The starting design was a helical minibinder of 74 residues that lay with its first and third helices against its target, a DUF4426 domain-containing protein.

Target sequence: MVAGFLTTAARAEQMVRYGDYQIHYIAFPSTFLQPEVAKALNIRRSKGIGVINVSVRKERPDGTTEPVSALVKGTATNQVEQQRVLDFQRVEERGGAYSLAQFLFTEGDPLRMDLEVWAEPGGRPFTVTFSTSLYPE

Starting binder sequence: SYIAEAFNLLAQAQSLVKSGKPELLPEVVEEMEEVIEEFEEEAGDDEEDEEREEVLRALYNQLMQMVRAAEAAQ

Modelled complex:
């Protein structure tokens, strides 16, 4: 059993693997966050603002994982094929990074997210595509 | 990153509640507690780490509110 795999995979259907890399992603309405959390993360709490968080981990041969400071870019496309660029902000922490983007949504309307993730400088990006429909809290 | 992991865990907890699977919340709580313990082992007393601790505690408190609500519904 690879412990780093199973800490999120069994409950989160929001992970894609490319070789030794795990790309974890999740989208939710900004109003889900308590005001203090949103403020600390520089997220505007609003009924029409969603948040997408992306983080990357790399598996090691011993079964552990380590965080990767990755570059993330992406777009959100609505049902009438209007496309908007997701403005990801990379937040550096000790031993890793994560990427957040805030985006506009209309309650219940699906958005298709198309992400590119660079886990290595100068390499080819990994692609992640998913759809989400959000409801304000 | 500790905040990213805690953030993801809180979002997973919401997904579990919304999909009618609150019985899995204790596993999420255990993972969140591990994240916080690892942070506390590495954290110093500087301002940056104090701010991170405040964010992590707010995330944990929000998770525990969800757990208590799920327990009250049983």
């Amino acid at each position: 059993m690879v412990a780093g795999f199973l800490t999120t995979a069994a409950r989160a259907e929001q992970m894609v693997r490319y070789g030794d890399y795990q790309i974890h992603y999740i989208a939710f309405p900004s109003t889900f966050l308590q005001p203090e959390v949103a403020k600390a993360l520089n997220i505007r709490r609003s009924k029409g603002i969603g948040v997408i968080n992306v983080s990357v981990r790399k598996e090691r041969p011993d079964g552990t994982t380590e965080p990767v400071s990755a570059l993330v870019k992406g777009t959100a496309t609505n049902q009438v094929e209007q496309q908007r660029v997701l403005d990801f902000q990379r937040v550096e922490e000790r031993g890793g990074a994560y990427s957040l983007a805030q985006f506009l949504f209309t309650e219940g309307d699906p958005l298709r997210m198309d992400l590119e993730v660079w886990a290595e400088p100068g390499g080819r990006p990994f692609t992640v595509t998913f759809s989400t429909s959000l409801y304000p809290e | 990153s500790y905040i990213a992991e805690a953030f993801n865990l809180l979002a997973q907890a919401q997904s579990l509640v919304k999909s009618g699977k609150p019985e899995l919340l204790p596993e999420v709580v255990e993972e969140m507690e591990e994240v916080i313990e690892e942070f506390e082992e590495e954290a110093g007393d500087d301002e940056e780490d104090e701010e991170r601790e405040e964010v992590l505690r707010a995330l944990y408190n929000q998770l525990m509110q969800m757990v208590r609500a799920a327990e009250a519904a049983q």

The binder's first helix crossed the target's strands, with Ile3 and Ala4 against target Tyr98 and Phe7 among target Phe28, Leu33, Leu41, Asn53 and Leu100. On the third helix, Val55 and Leu59 rested on target Ala40 and Val37, while Gln62 hydrogen-bonded to the target backbone at Phe32 and Gln34. All structures and outcomes described here were computed, not measured.

Versus the starting design, which was the initial baseline, the N8Q variant was predicted to bind equally well. Asn8, on the first helix, only grazed target His24, Ile26 and Asn53. The longer glutamine reached a hydrogen bond with target Ser55, but such bonds often just replace bonds to water. Asn8 was retained.

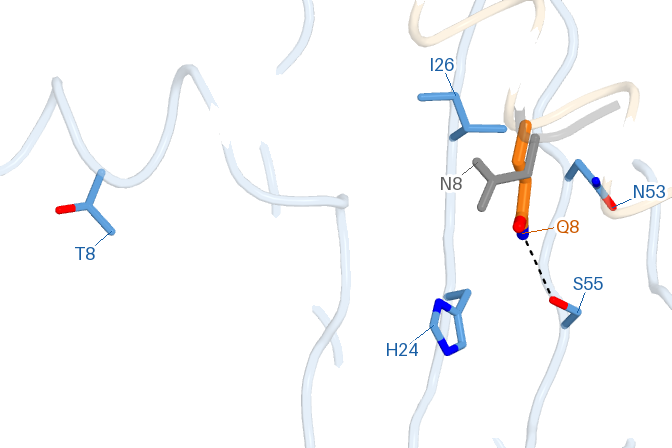
N8Q is shown near target His24, Ile26, Asn53 and Ser55, with the old side chain gray, the new one orange and target residues blue. In every panel, a dashed line is a polar contact in that particular model; the text counts only contacts that most of the models share.

Modelling placed R52A level with the baseline. Arg52, on the third helix, packed against target Glu93 but lay near the like charge of target Arg94. Alanine removed the repulsion and most of the packing, while binder Ser1 and Tyr2 gained contacts around target Gly95. These changes may have cancelled, and the baseline stood.

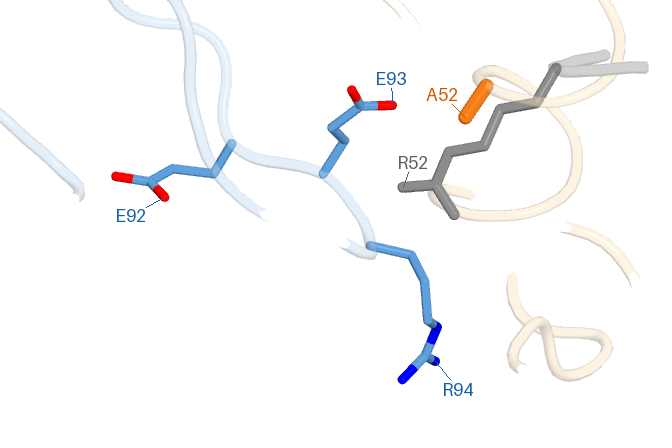
R52A is shown beside target Glu92, Glu93 and Arg94.

L16I gave a binder likely on par with the baseline. Neither side chain at this first-helix position made steady contact with the target, and Leu16 stayed.

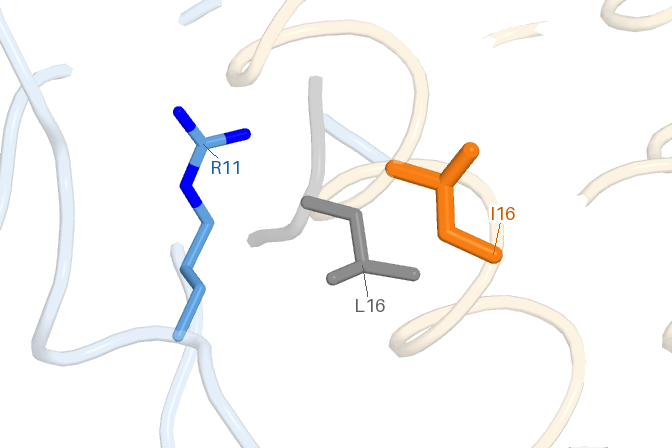
L16I is shown with target Arg11.

The F7Y variant was predicted to engage the target less strongly than the baseline did. It had no reliable pose, so its contacts could not be read. Phe7 occupied a largely hydrophobic pocket, where an added hydroxyl would plausibly be crowded or buried without a partner. The mutation was dropped.

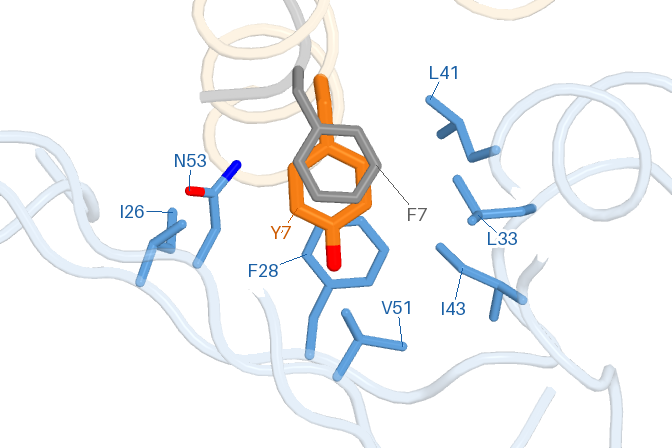
F7Y is shown among target Phe28, Leu33, Leu41 and Asn53.

With E5K/R52V introduced, predicted affinity held steady. Lysine at position 5, on the first helix, turned a salt bridge with target Arg57 into a meeting of like charges. Val52 behaved much as alanine had, hardly reaching target Glu93 while the binder's N-terminus gained the same contacts. Either the salt bridge mattered little or its loss was offset. Neither mutation was kept.

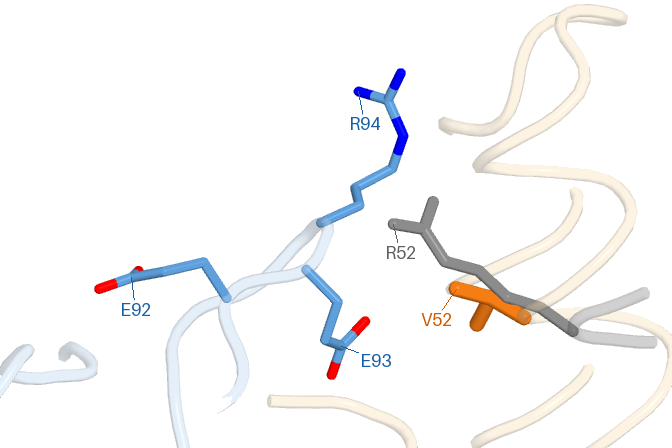
R52V is shown beside target Glu92, Glu93 and Arg94.

L24E left computed affinity about the same. This second-helix position had no lasting contact with the target as leucine or as glutamate, and the baseline was unchanged.

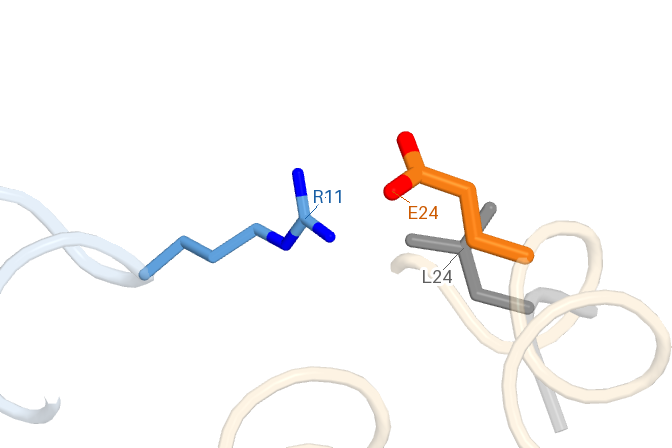
L24E is shown with target Arg11.

Versus the baseline, L59R was predicted to be a far weaker binder. Leu59 had packed on target Val37, and with arginine the complex could not be modelled with confidence. Forcing a long, charged side chain against a nonpolar patch was the likely cost. Leu59 was retained.

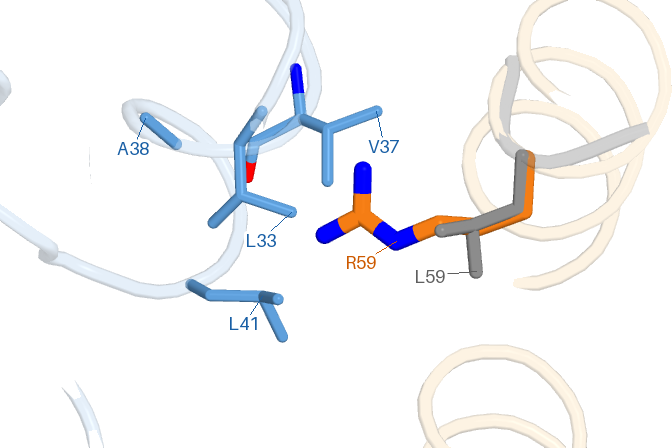
L59R, laid onto the earlier design's pose, is shown with target Leu33, Val37, Ala38 and Leu41.

The calculations placed L24W/R52D below the baseline, and the pair was discarded. No dependable pose emerged. Aspartate at position 52 might have complemented target Arg94, but it would also have faced the acidic Glu92 and Glu93. Tryptophan added bulk at a position with no steady contact. Neither could be blamed alone.

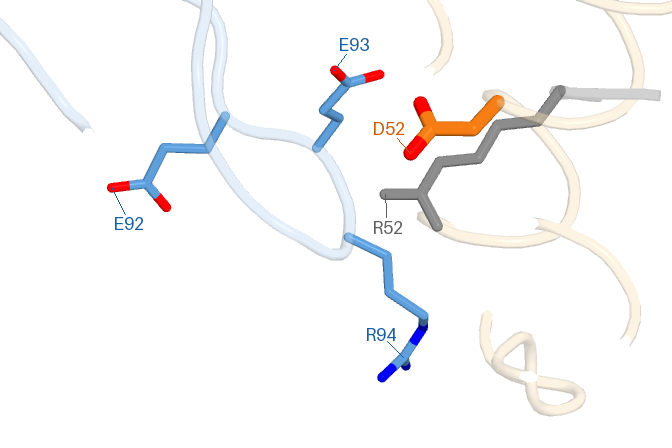
R52D is shown beside target Glu92, Glu93 and Arg94.

F7L gave a binder likely tighter than the baseline. Of the residues that had surrounded phenylalanine, leucine kept steady contact only with target Leu41, while binder Ser1 came to rest on target Tyr98. The contacts alone did not explain the gain. Taken with F7Y, it suggested that the pocket suited a compact aliphatic group better than a ring. This design became the baseline.

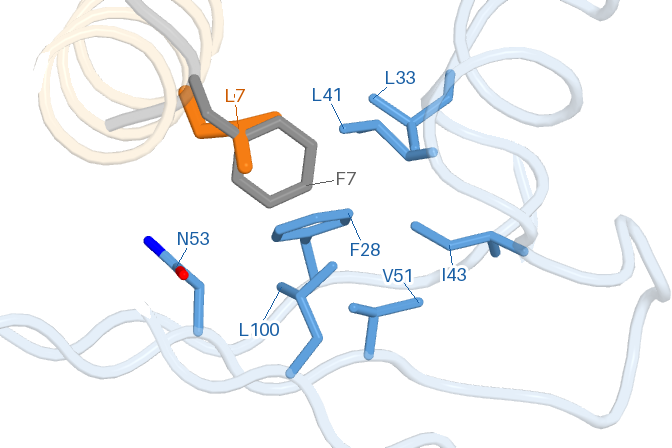
F7L is shown among target Phe28, Leu33, Leu41, Asn53 and Leu100.

The V55I variant was expected to engage the target as strongly as the baseline did. Val55 now touched both Ala40 and Leu41 on the target's helix, whereas isoleucine packed only on Ala40. Binder Asn8 gained a hydrogen bond to target Asn53, and binder Glu42 lost one to target Arg94. The extra carbon brought no evident benefit, and valine stayed.

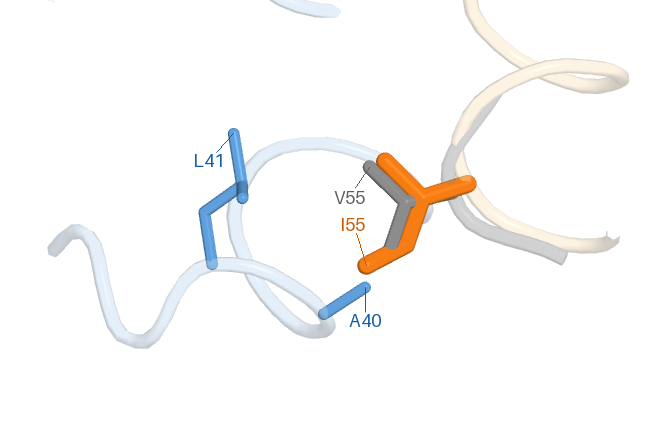
V55I is shown against target Ala40 and Leu41.

With Q14Y introduced, predicted affinity rose. Binder Gln14, on the first helix, had packed on target Phe32 and hydrogen-bonded to target Glu137. Tyrosine gave up that bond but spread across target Phe28, Pro29, Phe32 and Glu137. The pose shifted, bringing binder Leu7 and Ala11 onto Phe28 at the expense of hydrogen bonds to target Glu92 and Glu93. A broad ring against aromatic and proline surfaces probably outweighed those losses. Q14Y joined F7L in the baseline.

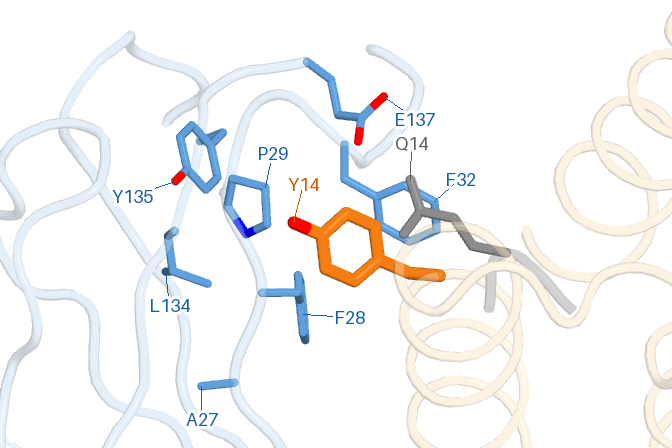
Q14Y is shown with target Phe28, Pro29, Phe32 and Glu137.

After E71R, computed affinity held. Position 71, near the end of the third helix, stayed clear of the target with either charge. Binder Tyr2 regained its backbone hydrogen bond to target Glu93, but the mutation was not adopted.

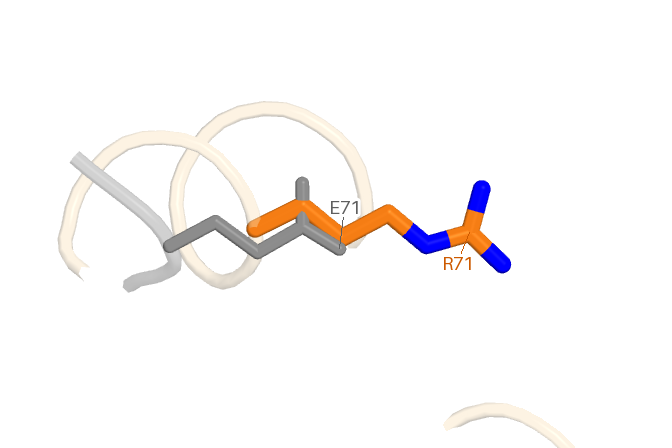
E71R is shown with no target residue close enough to be drawn.

Versus the baseline, N8Q/R52Q was probably the weaker binder. Locally both mutations looked favorable: Gln8 packed on target Ile26, and Gln52 packed on target Glu93 and Arg94, bonding to the latter's backbone. However, binder Tyr14 traded its packing on target Phe28 and Pro29 for a hydrogen bond to Glu137, and binder Ala11 also left Phe28. That lost packing may explain the decline. N8Q had been neutral only in an earlier background, so the responsibility could not be divided. Both were dropped.

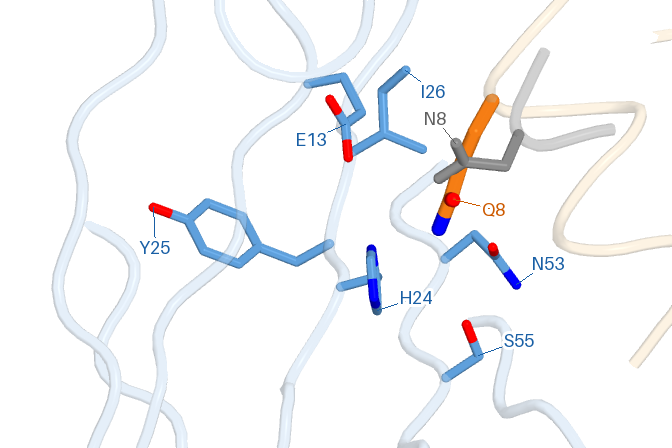
N8Q is shown near target His24, Ile26, Asn53 and Ser55.

Modelling placed L16F/L59K far below the baseline, and neither mutation was carried forward. The pose was too uncertain to yield contacts. Leu16 had no steady partner, whereas Leu59 covered target Val37. The parallel with L59R pointed to the positive charge at position 59, although a contribution from Phe16 could not be excluded.

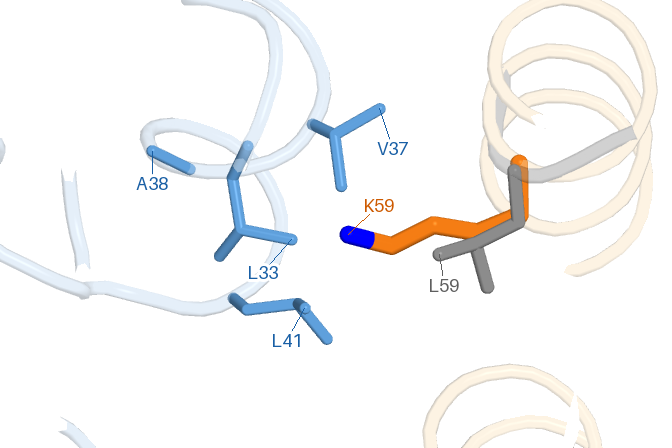
L59K, laid onto the earlier design's pose, is shown with target Leu33, Val37, Ala38 and Leu41.

A4G/A11G gave a binder likely far tighter than the baseline. Ala4 had packed on target Tyr98, whereas Gly4 made a backbone hydrogen bond to target Asn53. Ala11 had packed on target Ile26 and Phe28, which Gly11 only brushed. Elsewhere, binder Tyr2 and Arg52 renewed contacts with target Glu93, and Ser1 lost its bond to target Gly95. Glycine usually destabilizes a helix, but removing two methyl groups from the same face may have let this one settle closer to the strands. The pair entered the baseline together, their separate shares unknown.

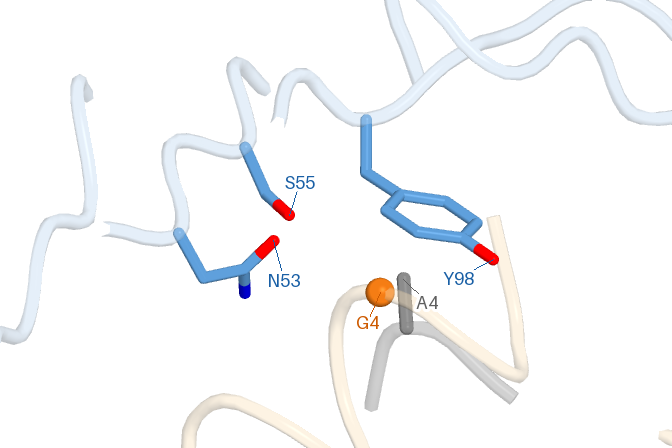
A4G is shown near target Asn53, Ser55 and Tyr98.

The Q12E/L59M variant was predicted to engage the target as strongly as the baseline did. On the first helix, Glu12 turned a hydrogen bond with target Arg11 into a salt bridge. Met59 kept the packing on target Val37 and extended it to Leu41, consistent with a site that accepts uncharged, hydrophobic chains. Neither was retained.

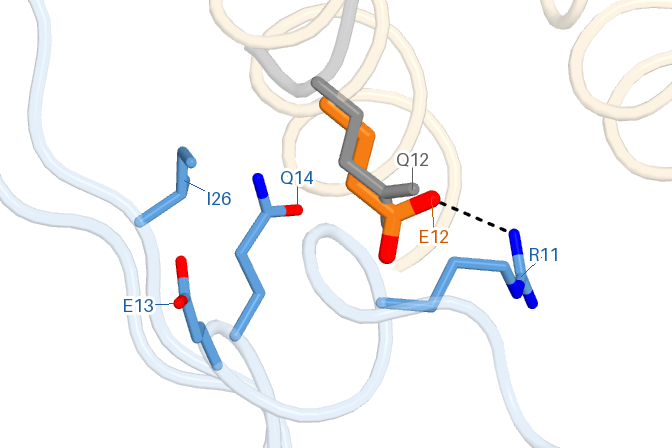
Q12E is shown near target Arg11, Glu13 and Ile26.

The best design overall was A4G/F7L/A11G/Q14Y, predicted to bind far better than the start, with a confidently modelled interface.

Its sequence was: SYIGEALNLLGQAYSLVKSGKPELLPEVVEEMEEVIEEFEEEAGDDEEDEEREEVLRALYNQLMQMVRAAEAAQ

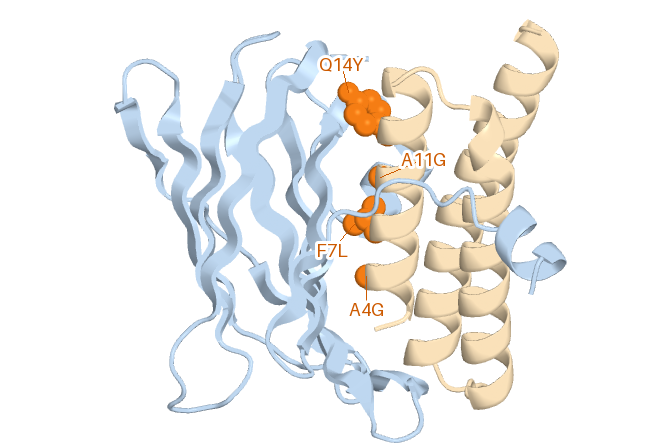
The final complex is shown with the target pale blue, the binder pale orange and the side chains that differ from the start as orange spheres.

The predictions favored a close-fitting first helix, with glycines as a pair at binder positions 4 and 11, leucine at 7 against target Phe28, Leu41, Asn53 and Leu100, and tyrosine at 14 over target Phe28, Pro29 and Phe32. On the third helix, they favored hydrophobic side chains at 55 and 59 to cover target Val37, Ala40 and Leu41. The binder's N-terminal backbone bonds to target Glu93, the bonds from Gln62 and the salt bridges to target Arg11, Arg94 and Glu137 completed the interface, though their worth was not tested individually. Extra polar contacts at the rim brought no predicted gain. The changes to avoid were tyrosine at 7, a positive charge at 59 and, probably, anything that drew Tyr14 away from its packing.